Fitting a Small Helical Binder to Carbonyl Reductase

The target is carbonyl reductase (NADPH) from Protostomia, and the sequence shown may be one domain of it.

Target: MTRIAVVTGGNKGIGFCIVKQLCQKFNGIVYLTARNTNLGQAAVTELEKLGLKPHFHQLDVSDDDSVNVFKEYLSKTYNRLDILINNAAIAFKMDATDPFGIQAEETLKINYFGLKKVCNALYPLLKPHARVVHLSSGAGHLSKIPGASLRAKLSDPDLTEEDLDKLMNDFISSAKAGTHVEAGWPQSAYSVSKVGVSTLTRIHQKLFDKDAREDLVVNSVHPGFVDTDMTSHGRSSAFSRYRASMMTPDRGAQAPVYLALLPPNTDIKGKYIWSDNTVVDWLAESTPPL

Starting binder, 88 residues: MSNSLNVNPPELARLVGKAMIEVLKRKGASDEEIQEKYEKLKKLGKGVDSSMEYLRKVFEFLEDEGFTEDDLNEFIQIFNKFMHKVFG

Folding the sequences together gives this model.
């Protein structure tokens, strides 16, 4: 049976490099998906120049119809899914002028709700030994939530997906009202979205542990501080050294691909993984030191 | 490709300022010098589209203001600590 891998947001950055590395290491068909068909097909063409053969399908994680079309395509064509890498995400630019509440809503729409929409549609196609990877962030660690009451709710072992959705919607509502900091949320909508993704990973693994399909694994991962920017190096050697110490997109793809290729019956499941493949205690008071 | 550091941009600028001030204090800079440089630093973010372009401008600014290689290394260490504490 030909195995199937899917990468969301695969047309650029870390996602492109994840597709590239899977094409090199995974025995099966790798789907590069992107919401913009032209950009996705251009990315496939670039990989074909390297002798690789990814497949393309359009996928907008925020669009119910797009997700359903892709689900039906995979169901009819293969009736299987072996690797799902949820990489599609946004972050607002430094000088964005949108009201914070709008930024919060749009960020959660893609990074949390869009990711969840893909999971809900595609999880029925997962086969035994399937590997799901959610791209999170160092900003997705529980300690990034200032409010102790919120941290207690997010870490509750009985938290349901419905409960988590309500918390994410409460953040959006409070952000629109300007009361989110008073409620215990951070100023970063990106961080809230990635904490949501890391929380969802724990919930999904508990569901996988009860599933009749054996050895279903989901992990979240911080890919590192990855330089996907096209900014020039300029005249400062210190900046050039600082930038060179950041991870390249290809290096940022390493941990997601490692997780996607974990061997059968791995103990690394429902975990929060660092860019160096180590398991990080998501409940700790802080992230690992530099 | 605007937010390559996966961070909140206004908080990035705050942490840059905090790290610069810390280095200046350790070097014994006067409050007047610190305030003058901080006001110049705040202007660097105007019209900047990406976090990495902002950081490029910051390093060039610090060099122009007389930060030595040792000062820049100290700035990097302090800035990374602040980034890690806030963004992990």
């Amino acid at each position: 049976m030909t195995r199937i891998a899917v990468v969301t947001g695969g047309n650029k950055g870390i996602g492109f490099c994840i597709v590239k590395q899977l094409c090199q290491k995974f025995n099966g068909i790798v789907y590069l998906t992107a919401r913009n068909t032209n950009l996705g097909q251009a990315a496939v063409t670039e990989l074909e120049k390297l002798g690789l053969k990814p497949h393309f399908h359009q996928l907008d994680v925020s669009d119910d119809d797009s997700v359903n079309v892709f689900k039906e395509y995979l169901s009819k064509t293969y009736n299987r899914l072996d690797i799902l890498i949820n990489n599609a995400a946004i972050a607002f630019k430094m000088d964005a002028t949108d009201p914070f509440g709008i930024q919060a809503e749009e960020t959660l729409k893609i990074n949390y709700f869009g990711l969840k929409k893909v999971c809900n549609a595609l999880y029925p196609l997962l086969k035994p030994h399937a590997r799901v990877v959610h791209l999170s962030s160092g900003a997705g660690h529980l300690s990034k939530i200032p409010g102790a009451s919120l941290r207690a709710k997010l870490s509750d072992p009985d938290l349901t997906e419905e409960d988590l959705d309500k918390l994410m919607n409460d953040f959006i509502s409070s952000a629109k009202a300007g009361t989110h900091v008073e409620a215990g949320w951070p100023q970063s909508a990106y961080s809230v979205s990635k904490v949501g993704v890391s929380t969802l990973t724990r919930i999904h693994q508990k569901l996988f542990d009860k599933d009749a399909r054996e050895d279903l694994v989901v992990n979240s991962v911080h890919p590192g501080f990855v330089d996907t920017d096209m900014t020039s190096h300029g005249r400062s050697s210190a900046f050039s050294r600082y930038r060179a110490s950041m991870m390249t997109p290809d290096r940022g793809a390493q941990a997601p691909v490692y997780l996607a290729l974990l061997p059968p019956n791995t103990d690394i499941k429902g975990k929060y993984i660092w860019s160096d493949n180590t398991v990080v205690d998501w409940l700790a008071e802080s992230t690992p030191p530099l | 490709m605007s937010n390559s550091l996966n961070v909140n941009p206004p908080e990035l600028a705050r942490l840059v300022g905090k790290a610069m001030i810390e280095v200046l204090k350790r070097k014994g800079a006067s409050d007047e010098e610190i305030q003058e440089k901080y006001e110049k630093l705040k202007k660097l973010g105007k019209g900047v589209d990406s976090s990495m372009e902002y950081l490029r401008k910051v390093f060039e600014f610090l060099e122009d203001e007389g930060f030595t290689e040792d000062d820049l290394n100290e700035f990097i260490q302090i800035f990374n600590k602040f980034m890690h504490k806030v963004f992990g």

All structures and outcomes here are computed, so every change in binding described below is a prediction, not a measurement.

The first variant is E63M, and the modelled binder with this substitution is a weaker hit than the parent sequence, which here is the starting design. E63 sits on the binder's third helix, where it hydrogen-bonds to the target's S236 and rests against it. M63 has no reliably placed contact in the model. A likely reason is that methionine's nonpolar side chain cannot replace a hydrogen bond to a serine. The parent stays as it was.

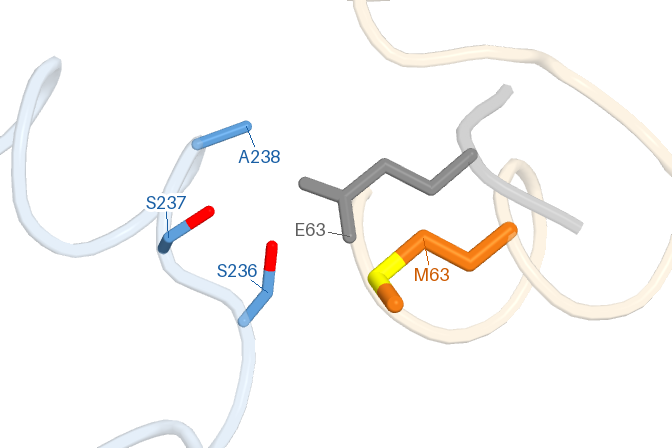
Close-up of E63M near target residues S236, S237 and A238, with the old side chain in gray, the new one in orange and the target in blue. Throughout, dashed lines are the polar contacts of just the one model drawn; only those that persist from model to model count as bonds in the text.

Next is K81H, on the binder's fourth helix. Computed scoring of K81H against the target places it level with the parent sequence. K81 only grazes the target's L290 to begin with, and H81 settles into no dependable contact of its own. Little was at stake at this position, which probably explains why the swap changes so little. The parent is kept.

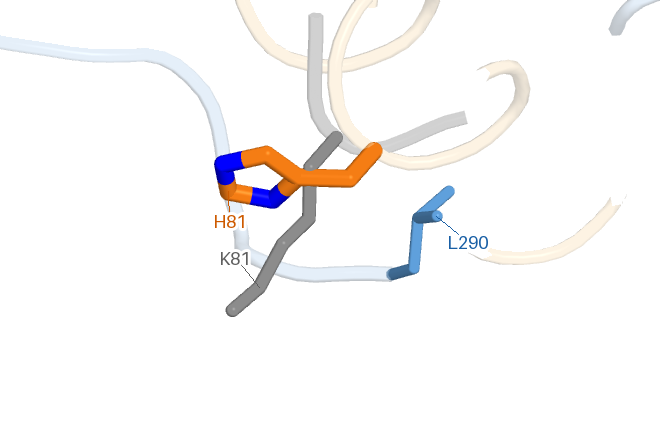
Close-up of K81H beside target residue L290.

The third variant is P9I, at the start of the binder's first helix. Following P9I, this binder is predicted to bind the target less tightly. P9 lies against the target's K93 and M94, while the model cannot place I9 with any confidence. Both side chains are nonpolar, so greasiness alone does not account for the result. Proline's rigidity may help hold this end of the helix in place, though the contacts do not show that directly. P9 remains.

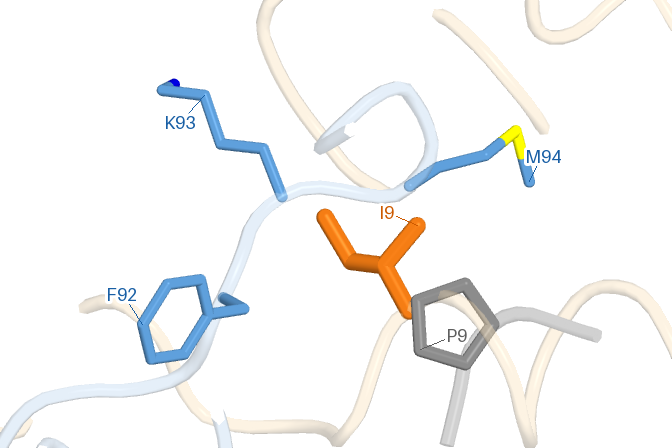
Close-up of P9I near target residues F92, K93 and M94.

Now N80K, on the fourth helix. The predicted verdict on N80K is greatly improved binding. N80 makes only slight contact with the target's Y242 and L290, whereas K80 lies firmly against Y242. Nearby, the binder's I76 also gains contact with A238, while H84 gives up its contact with P289. The likeliest reason is length: lysine's longer side chain can cover more of the tyrosine. N80K is carried forward, and the new parent sequence has K80.

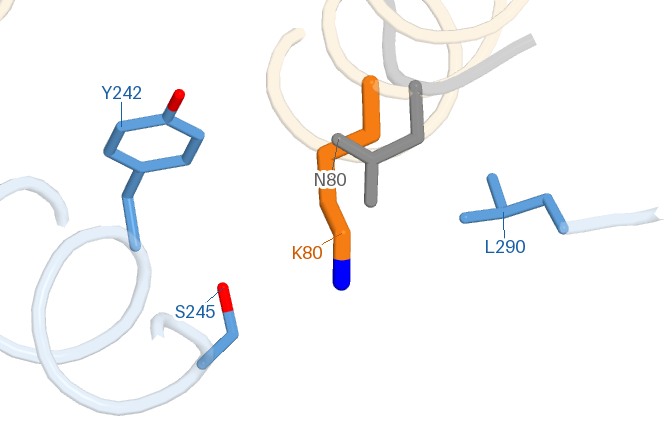
Close-up of N80K near target residues Y242, S245 and L290.

The fifth variant, E60Q, is on the third helix. The modelled binder with E60Q is a far weaker hit than the parent sequence. E60 hydrogen-bonds to the backbone of the target's R235 and lies against that residue. Q60 is almost the same size but uncharged, and it finds no trustworthy position in the model. Since size barely changes, the lost negative charge beside an arginine is the probable cause. E60 stays.

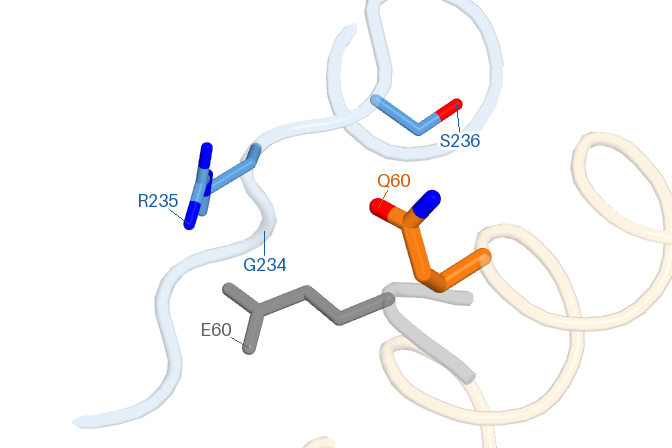
Close-up of E60Q near target residues G234, R235 and S236.

One position earlier on the same helix comes F59D. Computed scoring of F59D against the target places it far below the parent sequence. F59 lies against the target's A238, F239 and Y242, a largely nonpolar and aromatic surface. D59 is small and charged, and the model gives it no clear contact there. Burying a charge against such a surface is costly, which probably explains the size of the drop. The parent keeps F59.

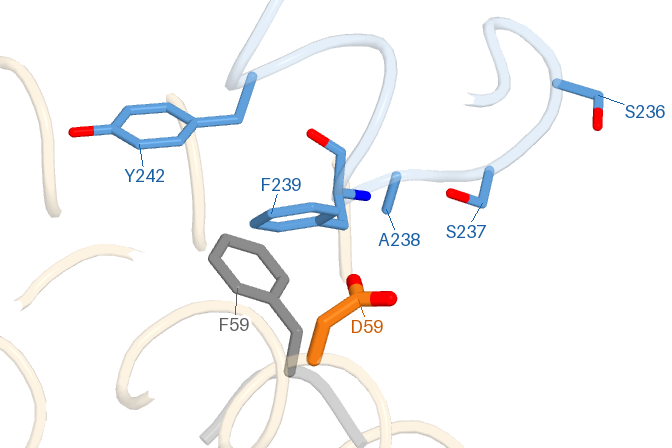
Close-up of F59D near target residues S236, S237, A238, F239 and Y242.

The next variant, G45A, changes the binder's second helix. Following G45A, this binder is predicted to bind the target more tightly. G45 has no side chain and only brushes the target's D95. The methyl group of A45 rests against M94, a nonpolar match that may account for the gain. The binder's D49, itself unchanged, also forms a salt bridge with the target's K93. G45A is carried forward, so the parent now has A45 and K80.

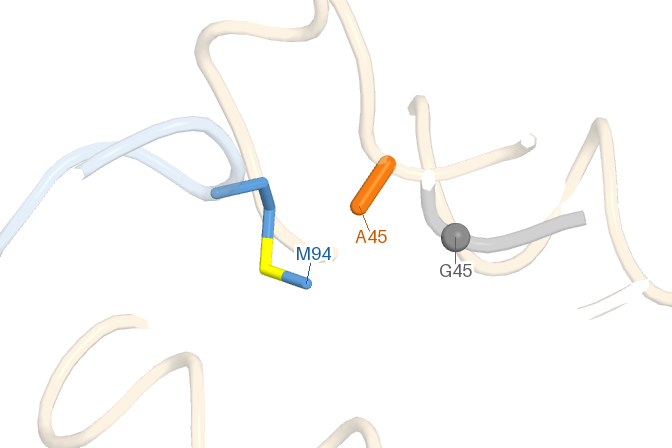
Close-up of G45A beside target residue M94.

Then E11Q, on the first helix. The predicted verdict on E11Q is reduced binding. E11 lies against the target's S188, and Q11 forms a hydrogen bond to that same serine. Elsewhere, though, the binder loses V48's backbone pairing with D95, D49's contact with K93 and the backbone hydrogen bond from G88 to T287. The new bond apparently does not make up for those losses, but the contacts do not show why this substitution would cause them. E11 stays.

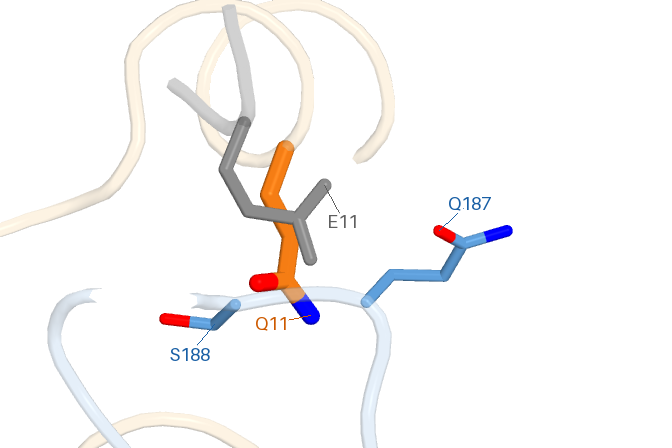
Close-up of E11Q near target residues Q187 and S188.

The ninth variant is L72F, on the fourth helix. The modelled binder with L72F is a far weaker hit than the parent sequence. Both L72 and F72 lie against the target's A238, so the direct contact survives. What disappears is farther away: V48's backbone pairing with D95, D49's contact with K93 and E63's hydrogen bond to S236. Phenylalanine is bulkier than leucine, and that extra size may disturb how the binder sits. L72 is retained.

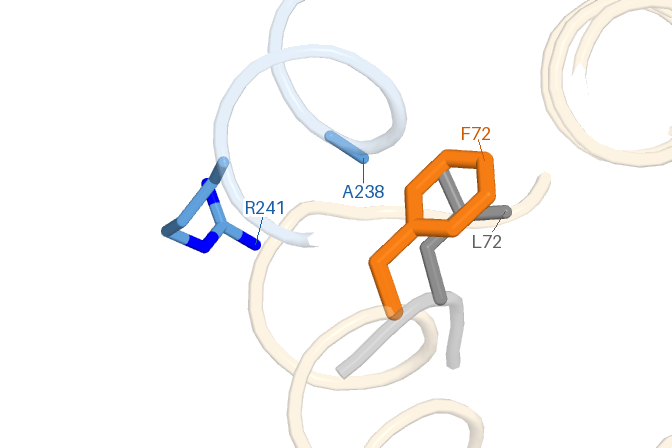
Close-up of L72F near target residues A238 and R241.

K80Q returns to a position already changed once. Computed scoring of K80Q against the target places it level with the parent sequence. Q80 still lies against Y242 and adds a hydrogen bond to S245. Around it, V7 reaches F225, N8 reaches Y190, and P9 trades K93 for A91, while V48 loses its backbone pairing with D95. Lysine and glutamine are both long and polar, so a positive charge does not seem essential here. The parent keeps K80.

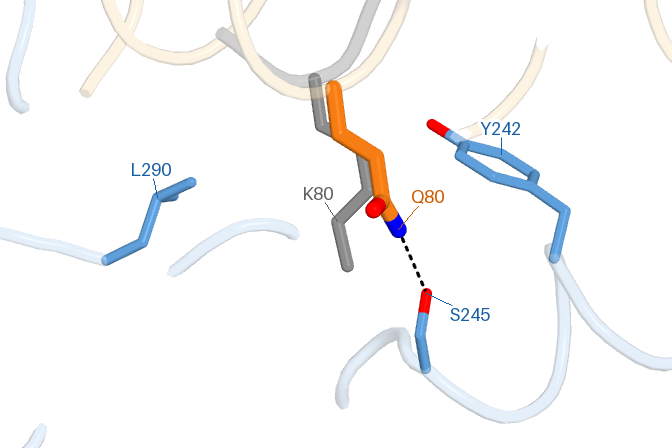
Close-up of K80Q near target residues Y242, S245 and L290.

E60K is a second test of position 60. Following E60K, this binder is predicted to bind the target far less tightly. K60 keeps no lasting hold on the target, and the neighboring D64 loses its salt bridge with R235. V48's pairing with D95 and D49's contact with K93 go too. N6 gains a hydrogen bond to the backbone of G224 and R56 a contact with G234, evidently too little to compensate. Two positive charges, lysine and arginine, probably repel each other. E60 stays.

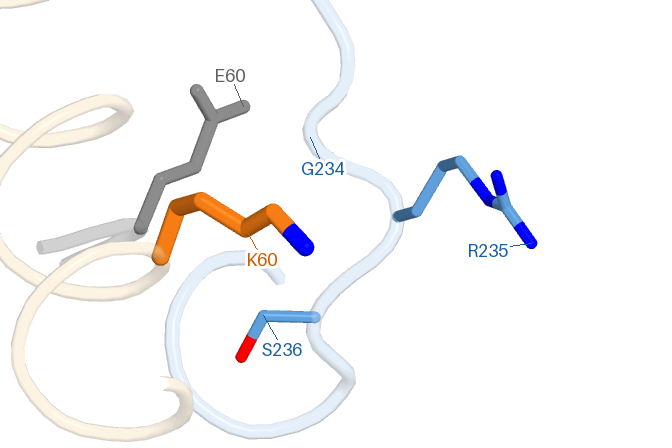
Close-up of E60K near target residues G234, R235 and S236.

The twelfth variant is N8D, in the loop before the first helix. The predicted verdict on N8D is greatly improved binding. N8 touches several target residues, S188 and Y190 among them, but only lightly. D8 lies against both and hydrogen-bonds to S188. The nearby N3 gains a hydrogen bond to Y190, and L5 gains contact with F225 and backbone pairing with V226. Contacts from L12, V48 and D49 are lost. A charged group can hydrogen-bond strongly to a serine, which may be part of the gain. N8D is carried forward, joining A45 and K80.

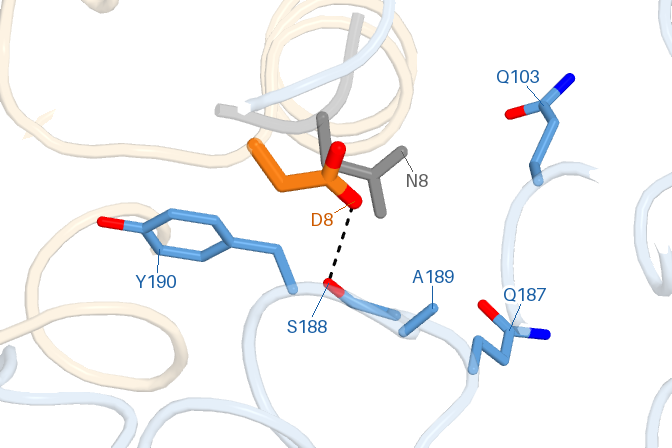
Close-up of N8D near target residues Q103, Q187, S188, A189 and Y190.

Next is R56E, on the third helix. The modelled binder with R56E is a weaker hit than the parent sequence. R56 lies against the target's T231, G234 and F239. E56 keeps the last two and hydrogen-bonds to the backbone of G234, but loses T231, and M52's backbone hydrogen bond to D229 also goes. Glutamate is shorter than arginine, which may explain the lost reach. R56 stays.

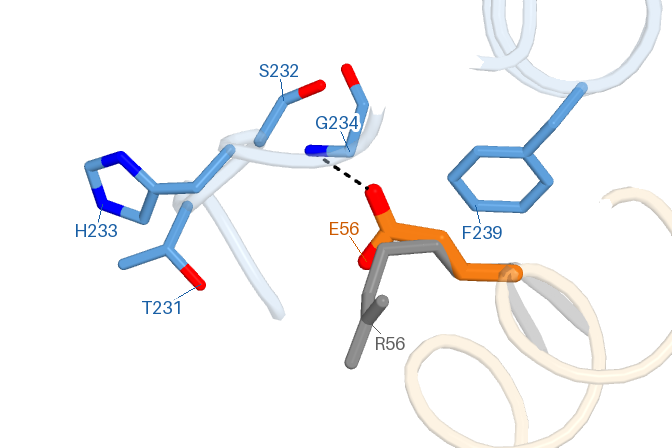
Close-up of R56E near target residues T231, S232, H233, G234 and F239.

G88S changes the binder's last residue. Computed scoring of G88S against the target places it below the parent sequence. The backbone of G88 hydrogen-bonds to K144 and T287. S88 keeps only the bond to T287, though its side chain meets F225, and F87 loses its backbone pairing with G138. Even a small side chain may be awkward where the backbone does the holding. G88 is kept.

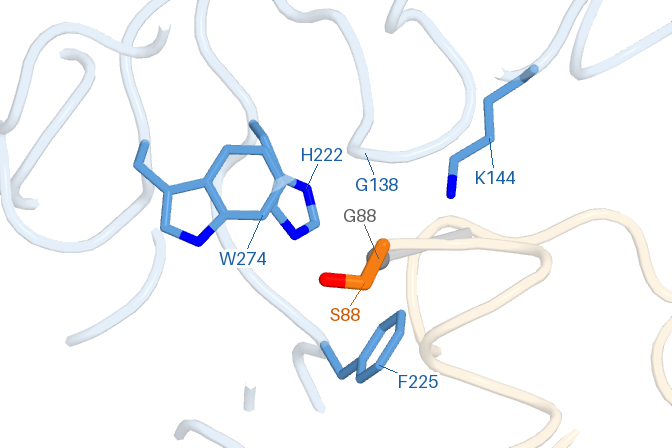
Close-up of G88S near target residues G138, K144, H222, F225 and W274.

The last variant is E60L, a third test of position 60. Following E60L, this binder is predicted to bind the target less tightly. L60 loses R235 and only skims S236. S4 gains a backbone pairing with T228 but loses its hydrogen bond to D229, while L5 leaves F225 and M52 drops its backbone bond to D229. Leucine offers no charge to the arginine, the likeliest reason for the fall. The parent is unchanged.

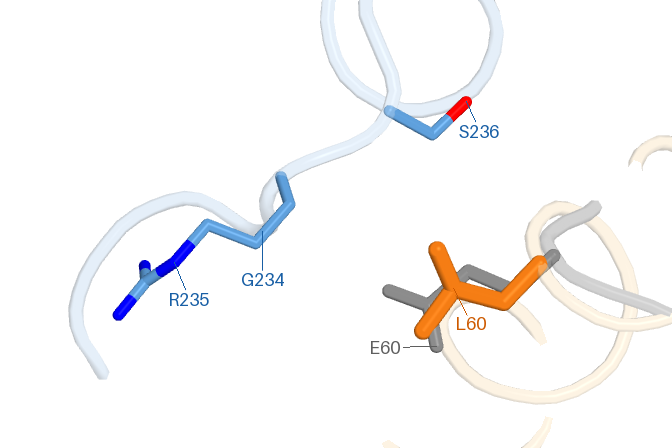
Close-up of E60L near target residues G234, R235 and S236.

The best design overall is therefore the parent with N8D/G45A/N80K, predicted to bind far better than the starting design.

Final binder: MSNSLNVDPPELARLVGKAMIEVLKRKGASDEEIQEKYEKLKKLAKGVDSSMEYLRKVFEFLEDEGFTEDDLNEFIQIFKKFMHKVFG

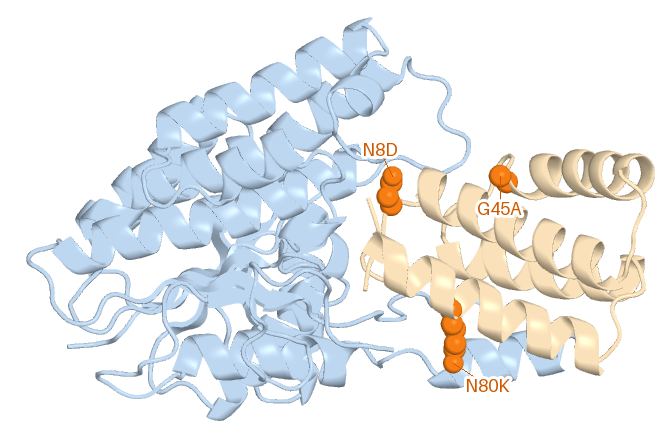
The whole final complex, with the target in pale blue, the binder in pale orange and the side chains that differ from the start as orange spheres.

The predictions favor a binder whose third helix presents an acid at position 60 to the target's R235. Glutamine, lysine and leucine all do worse there, so neither similar size nor greasiness replaces the negative charge. D64 also bridges to R235, but no variant changes it directly. Beside it, position 63 favors a side chain that can hydrogen-bond to S236, at least over methionine.

The surface formed by A238, F239 and Y242 wants nonpolar and aromatic partners. F59 fits it and aspartate does not. L72 suits A238 better than the bulkier phenylalanine. At position 80, a long polar side chain against Y242 is favored: lysine and glutamine are predicted to do equally well, and lysine far better than the shorter asparagine.

At the other end, aspartate at position 8 suits S188 and Y190, and a small nonpolar alanine at position 45 suits M94. Proline at 9, glutamate at 11, arginine at 56 and glycine at 88 each outdo the single alternative tried, though the reasons are less certain. Position 81 seems tolerant, at least of histidine.

What to avoid, then, is removing or reversing the charge facing R235, placing a charge against the aromatic surface, and adding bulk at position 72.